Nanobody mutants against a Dietzia DUF1330 protein

The target is a DUF1330 domain-containing protein from Dietzia, and the sequence used may be one domain of it. The binding site spans a helical surface and an adjoining strand.

Target sequence: MTVRLCVLLWPYPGREGALLRYENRVLPLIAEHGGTVCSRDQVLRESDADPSEVQRIDFPDARALDAFMSDPRRIRLEHEREASIARTDVLRLA

Starting nanobody (VHH): QLQLVESGGGLVQPGGSLRLSCEASGFTDSDYYNYWYRQAPGKQRELVAFISTGGNTYYADSVKGRFTISRDNAKNTVYLQMNSLRPEDTAIYYCAKLVIPNRRWETYWGKGTPVTVSS

Modelled complex:
Amino acid sequence: MTVRLCVLLWPYPGREGALLRYENRVLPLIAEHGGTVCSRDQVLRESDADPSEVQRIDFPDARALDAFMSDPRRIRLEHEREASIARTDVLRLA
Amino acid sequence: QLQLVESGGGLVQPGGSLRLSCEASGFTDSDYYNYWYRQAPGKQRELVAFISTGGNTYYADSVKGRFTISRDNAKNTVYLQMNSLRPEDTAIYYCAKLVIPNRRWETYWGKGTPVTVSS
């Protein structure tokens, strides 16, 4: 069963560039596991309450999502994620 | 209340073994990704091992072949079997759990269990 995600990302203040660099490195890994980055949109923020980026991501099944999450390249980047991204919401879409 | 509790740390001689446990409580059936980290005095925290919901594992190069992460879902417990221990493995070991419920990517941390490898 297809896994359809909407991802909302908030950077730490002053870390917007770092969030972009991290996402630029991690998102290409999704295709290597059969996933698709359907869209990636920068938000015209009015305040820090708004996310800076919204992504739509599909995986063909839960195994593909699990494989992406288990990719050593993603795992080694978690320190960069912790330093740049303050909050992430993940919505599972029907 | 969501809680992770580590146990099994202690003092061991070089070449010895320890088994760390991380018991989770209060989590629902959506709990997917488990980690062991360690932090030595004066150093940055480093990832040691990872296990996914599907059973995929990852190990830092410094521990590969010596450490094994495993999980017992019936006991809500994650283990780190540490063999052939070296003085450089001395650190506080933390378990962590990443949950992705329907809305929020959140990592929960234990308080740590100290491991000392020394003659």
């Amino acid at each position: 069963m297809t896994v359809r995600l909407c991802v909302l990302l908030w950077p730490y203040p002053g870390r917007e560039g770092a969030l972009l660099r991290y996402e630029n490195r991690v998102l290409p890994l999704i295709a290597e596991h059969g996933g698709t980055v359907c869209s990636r949109d920068q938000v015209l923020r009015e305040s820090d309450a708004d996310p800076s980026e919204v992504q739509r991501i599909d995986f063909p099944d839960a195994r593909a999502l699990d494989a992406f999450m288990s990719d050593p390249r993603r795992i080694r980047l978690e320190h960069e994620r912790e330093a740049s991204i303050a909050r992430t919401d993940v919505l599972r879409l029907a | 209340q969501l809680q992770l509790v580590e146990s099994g740390g202690g003092l061991v001689q070089p070449g010895g073994s320890l088994r760390l446990s991380c018991e989770a409580s209060g989590f629902t059936d959506s709990d997917y990704y488990n980690y062991w980290y360690r932090q030595a005095p004066g150093k940055q925290r480093e990832l040691v091992a990872f296990i996914s919901t599907g059973g995929n594992t990852y190990y830092a190069d410094s521990v590969k072949g010596r450490f094994t992460i495993s999980r017992d879902n019936a006991k809500n417990t994650v283990y780190l079997q540490m063999n052939s221990l070296r003085p450089e493995d001395t650190a506080i070991y933390y378990c962590a759990k990443l949950v992705i419920p329907n809305r929020r990517w959140e990592t929960y941390w234990g308080k740590g269990t100290p491991v000392t490898v020394s003659s």

Residues are numbered sequentially along each chain, without an antibody numbering scheme. The helical part of the site lies between target Ala62 and Glu82 and mainly faces the nanobody's CDR1, CDR2 and framework. The strand, target Arg87 to Leu91, faces CDR3. All structures and outcomes described here are model predictions, not experimental results.

Every mutation is in the binder. Each mutant is built on and compared with the baseline, the best design up to that point.

(1) Ser52→Gly removes a CDR2 hydroxyl that hydrogen-bonds to target Asp66 and Ser70. The mutation is predicted to destabilize the complex and is not kept. Gly52 only grazes target Asp66, which loses its bond to binder Asn56 but gains bonds to binder Tyr33 and Thr53. These apparently do not make up for the serine's polar contacts.

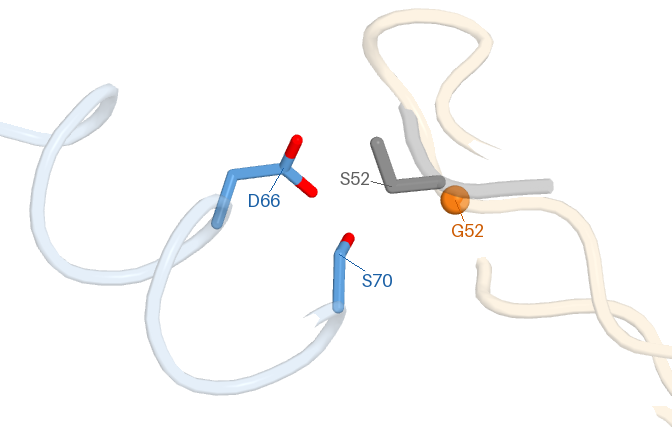
Ser52→Gly beside target Asp66 and Ser70, with the old side chain in gray, the new residue in orange and target residues in blue. In every panel, a dashed line is a polar contact in that particular model; some don't hold up in repeat predictions, and the text doesn't count them.

(2) Tyr58→Lys is paired with Arg104→Tyr. In CDR2, Tyr58 rests on target Pro72 and Ile75; in CDR3, Arg104 lies against the like-charged target Arg87 and forms a salt bridge with Asp89. The result is a predicted loss, and the baseline stands. Lys58 hydrogen-bonds to the backbone of target Ser70, while Tyr104 only skims the strand. Lost hydrophobic packing, the missing salt bridge or both may be responsible.

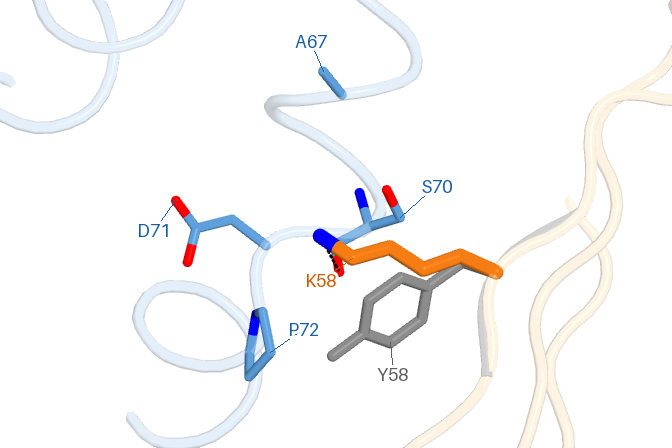
Tyr58→Lys near target Ser70, Asp71 and Pro72, with the old binder laid onto the new pose.

(3) Ser52→Tyr puts a large ring in place of the serine bonded to target Asp66 and Ser70. A large predicted loss follows, and serine stays. No reliable binding pose emerges. Although tyrosine also has a hydroxyl, it probably needs more room than this position offers.

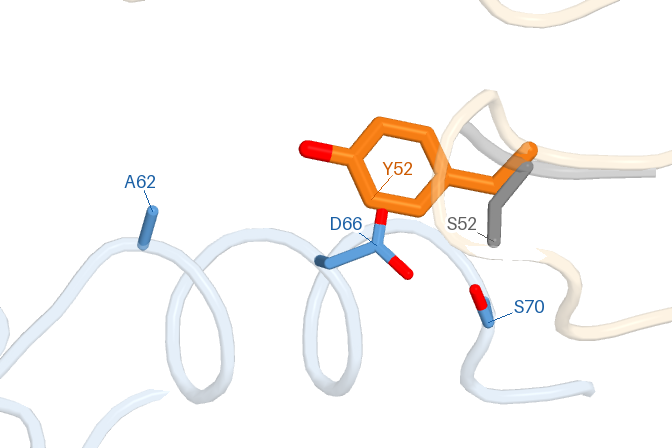
Ser52→Tyr laid onto the earlier design's pose, with target Ala62, Asp66 and Ser70.

(4) Asn102→Gly and Arg104→Glu both alter CDR3, where Asn102 lightly contacts target Val90, Leu91 and Arg92, and Arg104 pairs with target Asp89. Together they are predicted to destabilize the complex, and neither is retained. Glu104 places a negative charge near target Asp89. Repulsion replacing attraction is a likely cause, although a more flexible loop could contribute.

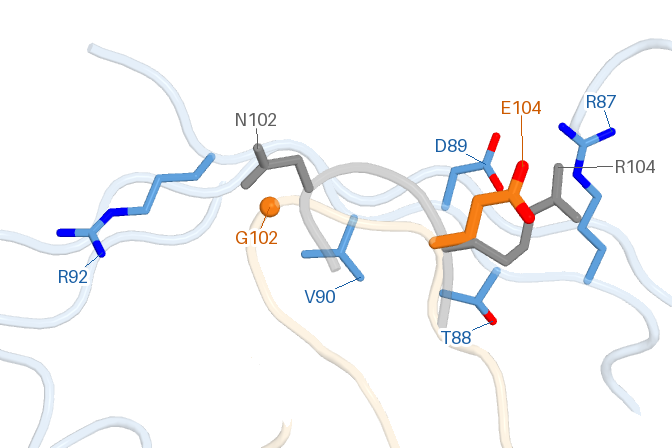
Arg104→Glu and Asn102→Gly with target Arg87, Asp89, Val90 and Arg92.

(5) Tyr33→Val and Trp105→Val shrink two aromatic residues. Tyr33, in CDR1, lies against target Met69. Trp105, in CDR3, contacts target Met69, Arg81, Thr88 and Val90 and shares a backbone hydrogen bond with Thr88. The pair is predicted to destabilize the complex strongly and is dropped. The mutant cannot be placed with confidence. Reduced packing around target Met69 may be the reason, but neither mutation can be singled out.

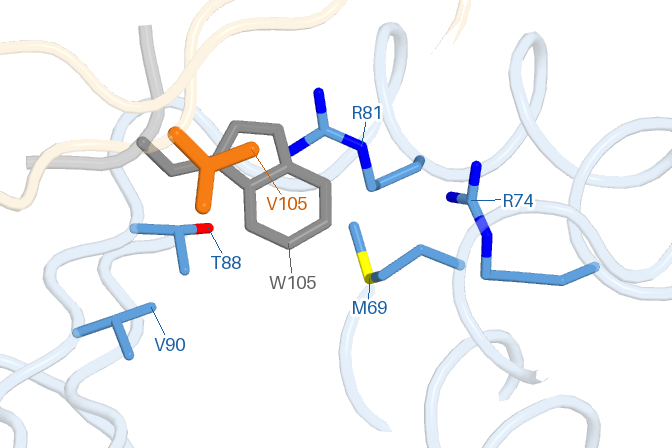
Trp105→Val among target Met69, Arg81, Thr88 and Val90.

(6) Ser52→Val exchanges the hydrogen-bond partner of target Asp66 and Ser70 for a branched, nonpolar side chain. The predicted loss is large, leaving the baseline unchanged. There is no dependable pose to inspect. Since valine fares worse than glycine, crowding may add to the cost of losing the hydroxyl.

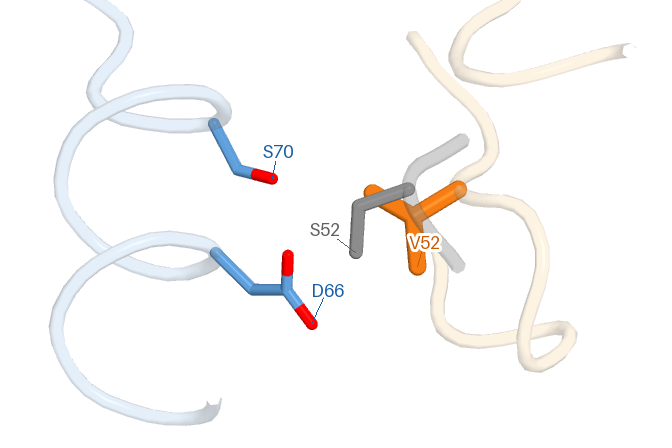
Ser52→Val with target Asp66 and Ser70.

(7) Gly54→Phe adds a side chain to a CDR2 position whose backbone hydrogen-bonds to target Asp66. This is predicted to stabilize the complex, and the mutant becomes the baseline. The ring lies across target Ala62, Arg63 and Asp66, and binder Arg104 gains packing against target Asp89. Phenylalanine probably helps by covering helical surface that glycine leaves open, including the hydrocarbon portions of charged side chains.

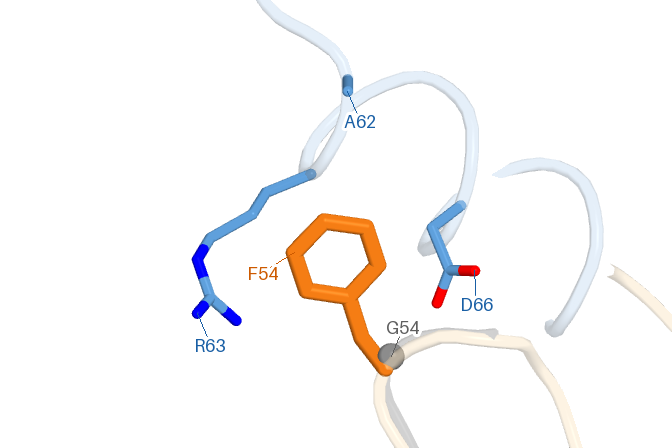
Gly54→Phe with target Ala62, Arg63 and Asp66.

(8) Tyr33→Glu and Tyr35→Val change CDR1, where Tyr33 touches target Met69 and Tyr35 both rests on and hydrogen-bonds to target Glu78. The mutant shows a large predicted loss and is set aside. Glu33 still reaches target Met69 and adds a salt bridge with Arg74, but Val35 makes no lasting contact. The new charge pair seems a poor exchange for the two rings.

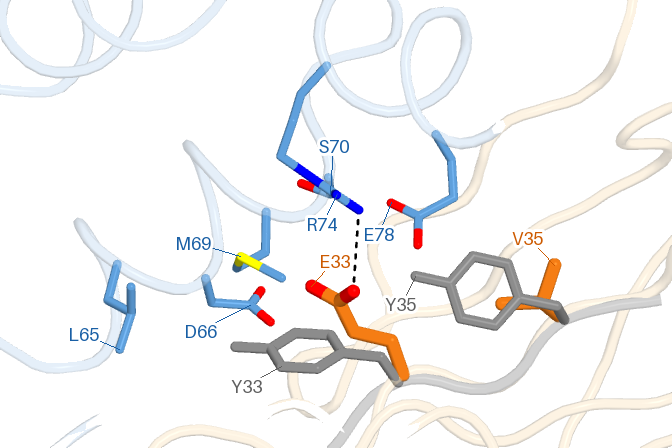
Tyr33→Glu and Tyr35→Val with target Met69, Arg74 and Glu78.

(9) Phe50→Glu accompanies Arg103→Leu. Phe50, in CDR2, sits against target Ser70 and Ile75, while Arg103, in CDR3, bonds backbone to backbone with target Val90. These mutations are predicted to destabilize the complex greatly and are not kept. The binding pose is uncertain. A charge beside the hydrophobic target Ile75 is plausibly costly, though the effect of Leu103 is not isolated.

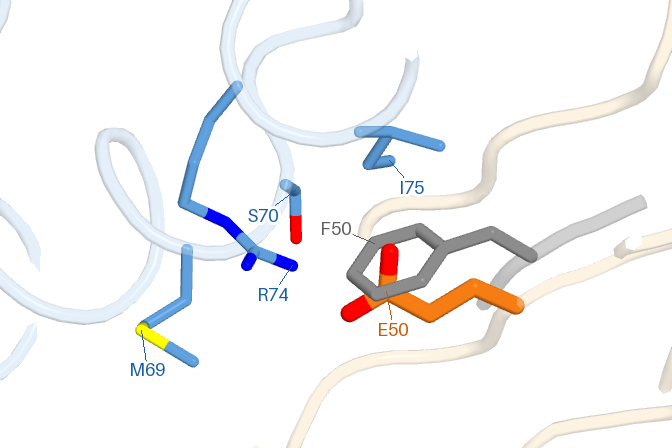
Phe50→Glu with target Met69, Ser70, Arg74 and Ile75.

(10) Phe50→Met and Arg103→Trp replace the same residues, the first touching target Ser70 and Ile75 and the second bonded to target Val90. The outcome is a predicted loss, so the baseline holds. Met50 keeps contact with target Ser70 but not Ile75, and Trp103 brushes the strand without the backbone bond. Either missing contact could explain the result.

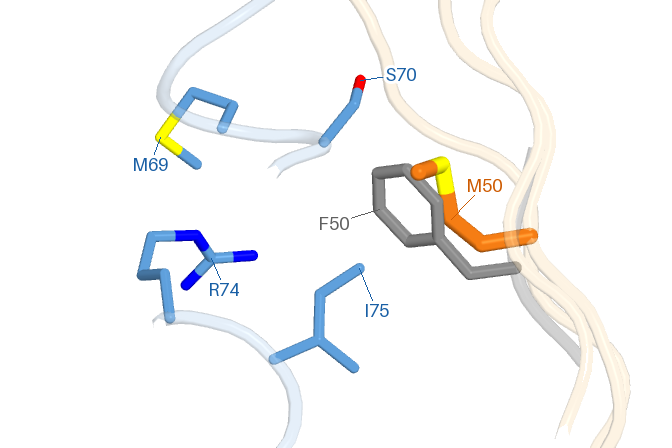
Phe50→Met near target Ser70 and Ile75.

(11) Ser52→Val is combined with Arg103→Leu. In this baseline, the serine hydrogen-bonds to target Asp66 and the arginine's backbone to target Val90. The combination brings a large predicted loss and is discarded. No trustworthy pose is obtained. Val52 alone behaves this way in mutant 6, so little can be inferred about Leu103.

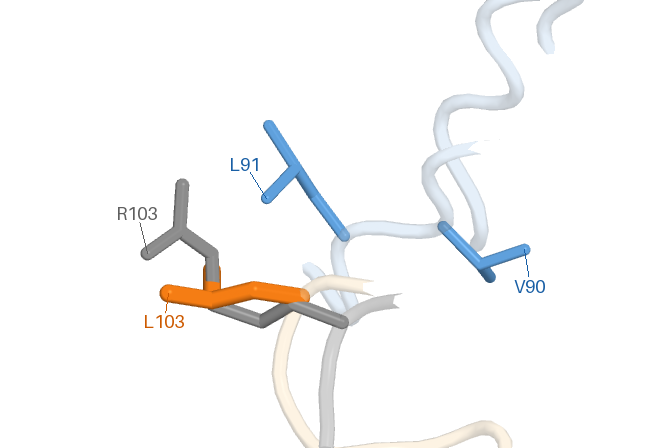
Arg103→Leu with target Val90 and Leu91.

(12) Phe50→Arg substitutes a positive side chain for the ring on target Ser70 and Ile75. It is predicted to destabilize the complex severely, and phenylalanine remains. Arg50 hydrogen-bonds to target Ser70 but leaves Ile75 and approaches the positive Arg74. Binder Tyr35 and Leu47 also lose their contacts with target Glu78 and Ile75, respectively. All the replacements at position 50 are consistent with a need for broad, uncharged packing.

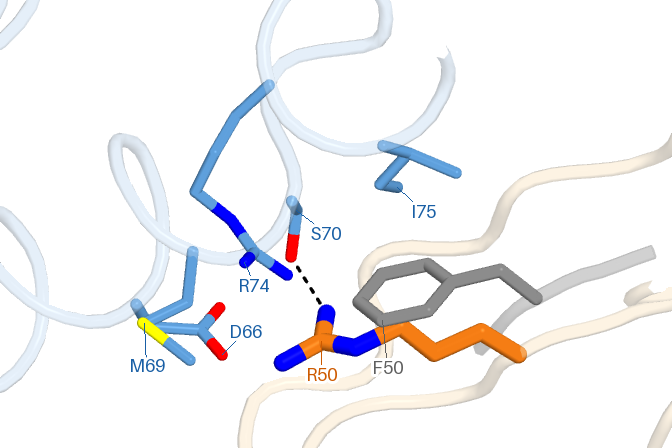
Phe50→Arg with target Ser70, Arg74 and Ile75.

(13) Trp105→Leu reduces a side chain that now contacts target Met69, Arg81 and Thr88, at a position whose backbone bonds to Thr88. Predicted stability is essentially unchanged, and the baseline keeps tryptophan. Leu105 preserves only the packing and backbone bond with target Thr88. These may matter more than the ring's wider reach, which suggests that losing this ring does not by itself explain mutant 5.

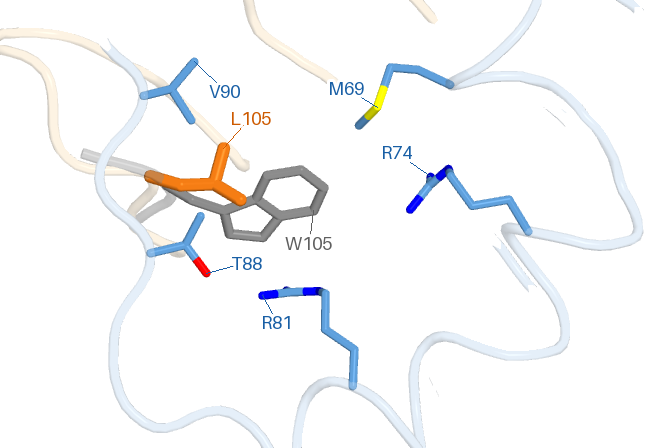
Trp105→Leu with target Met69, Arg81 and Thr88.

(14) Phe54→Trp and Asn56→His enlarge two CDR2 residues. Phe54 covers target Ala62, Arg63 and Asp66, while Asn56 hydrogen-bonds to target Asp66 and touches Ser70. A predicted loss results, and neither mutation is adopted. Both new residues reproduce the old contacts, and only binder Arg104 loses packing, against target Asp89. The contacts offer no clear explanation.

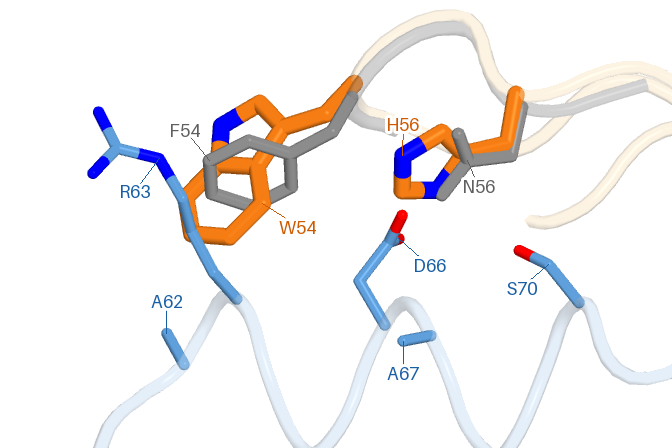
Phe54→Trp and Asn56→His with target Ala62, Arg63, Asp66 and Ser70.

(15) Tyr58→Leu replaces a residue that, in this baseline, rests on target Pro72, Ile75 and Arg76 and hydrogen-bonds to Arg76. The mutation gives a predicted gain and is carried forward. Leu58 lies against target Pro72 alone, and binder Asn56 loses its packing with target Ser70. A compact hydrophobic side chain may suit the proline ring, but the reduced contacts do not themselves account for the gain.

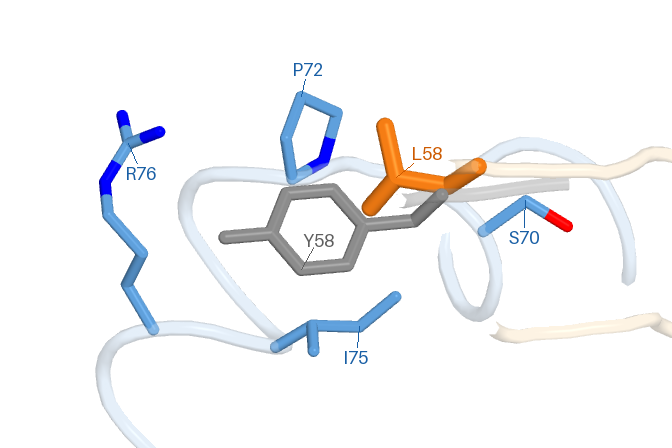
Tyr58→Leu with target Pro72, Ile75 and Arg76.

(16) Leu98→Tyr enlarges a CDR3 residue in marginal contact with target Met69 and Glu78. The predicted loss is large, and the mutation is not retained. Tyr98 settles against target Met69 with no other contact changing, so the cause is not evident. The rigid ring may be hard to accommodate at the base of the loop.

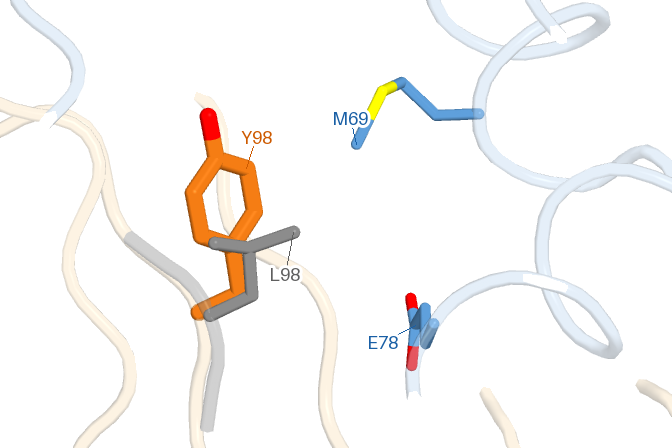
Leu98→Tyr with target Met69 and Glu78.

(17) Thr53→Ile comes with Leu98→Gln. Thr53, in CDR2, bonds through its backbone to target Asp66, and Leu98 just reaches target Met69 and Glu78. The pair is predicted to stabilize the complex and enters the baseline. Ile53 keeps the backbone bond, and binder Tyr33 adds a bond to target Asp66. Target Glu78 gains a hydrogen bond from Gln98 while losing one from binder Tyr37 and packing from binder Tyr35. A flexible amide plausibly suits this carboxylate, but the credit cannot be divided between the mutations.

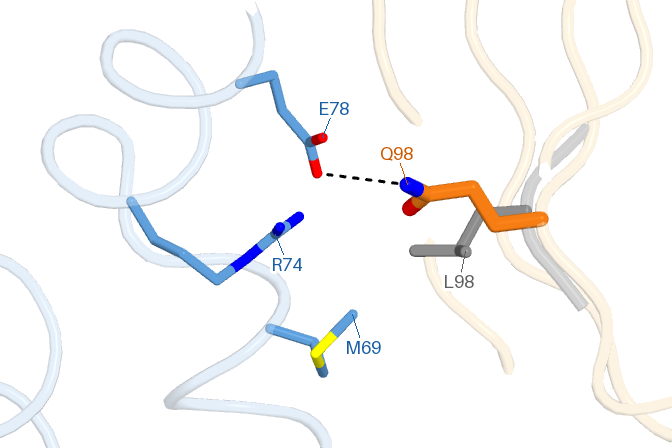
Leu98→Gln with target Met69, Arg74 and Glu78.

(18) Val99→Gly and Pro101→Val alter CDR3 residues that have no persistent contact with the target. The result is a predicted gain, and both are kept. Neither new residue engages the target, and binder Tyr35 loses its hydrogen bond to target Glu78, so contacts do not explain the outcome. Adding glycine and removing proline may let the loop adopt its bound shape with less strain.

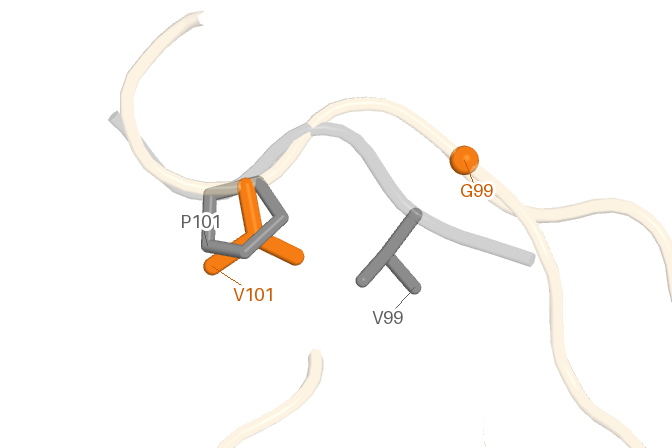
Val99→Gly and Pro101→Val, with no target residue near enough to be drawn.

(19) Ser52→Arg introduces a long, positive side chain where serine hydrogen-bonds to target Asp66. It is predicted to destabilize the complex strongly, and the baseline stands. Arg52 forms a salt bridge with target Asp66, but binder Ile53 loses its backbone bond to that residue. Binder Phe54 also leaves target Ala62, and binder Arg45 loses its salt bridge with target Glu82. Bulk at position 52 seems to disturb the fit even when the charges are complementary.

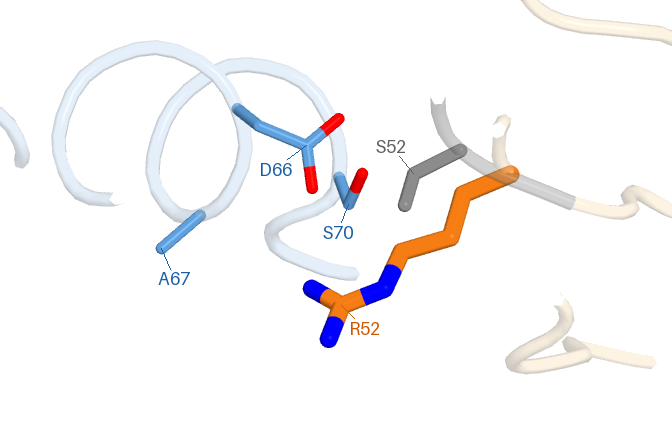
Ser52→Arg with target Asp66, Ala67 and Ser70.

The best design overall is mutant 18, which carries Thr53→Ile, Gly54→Phe, Tyr58→Leu, Leu98→Gln, Val99→Gly and Pro101→Val. It shows a large predicted gain over the starting nanobody, and its interface is modelled with confidence.

Final sequence: QLQLVESGGGLVQPGGSLRLSCEASGFTDSDYYNYWYRQAPGKQRELVAFISIFGNTLYADSVKGRFTISRDNAKNTVYLQMNSLRPEDTAIYYCAKQGIVNRRWETYWGKGTPVTVSS

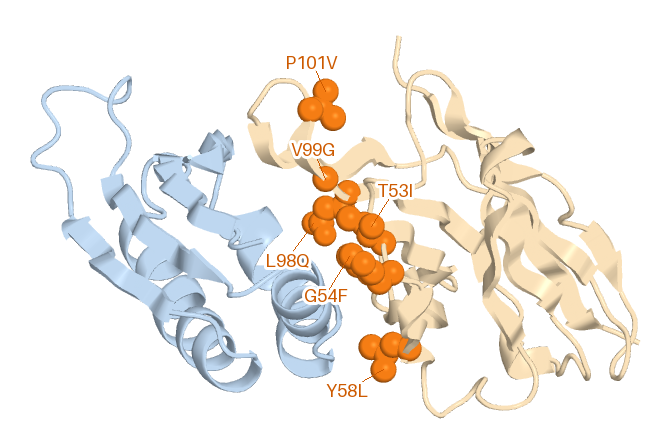
The whole final complex, with the target in pale blue, the binder in pale orange and side chains that differ from the start as orange spheres.

On the helical surface, the predictions favor a binder that surrounds target Asp66 with hydrogen bonds, here from binder Tyr33, Ser52, Asn56 and the backbone at positions 53 and 54. Position 52 is best small and polar. Hydrophobic packing flanks this cluster, with binder Phe54 on target Ala62 and Arg63, binder Phe50 and Leu47 on target Ile75, and binder Leu58 on target Pro72. Binder Tyr33 covers target Met69, and binder Tyr35 meets target Arg74 and Ile75. The acidic target residues Glu78 and Glu82 take an amide from binder Gln98 and a positive charge from framework Arg45, respectively.

Along the strand, the predictions favor backbone hydrogen bonds from binder positions 103 and 105 to target Val90 and Thr88, with a positive side chain at binder position 104 for target Asp89. Tryptophan and leucine serve about equally at position 105, and Gly99 and Val101 are favored as a pair within the loop. The predictions argue against larger residues at binder position 52, a charge at 50, tyrosine at 98, replacing both Tyr33 and Tyr35 and, less certainly, an acidic residue at 104. A new salt bridge appears to be of little use when it comes at the expense of neighboring packing and hydrogen bonds.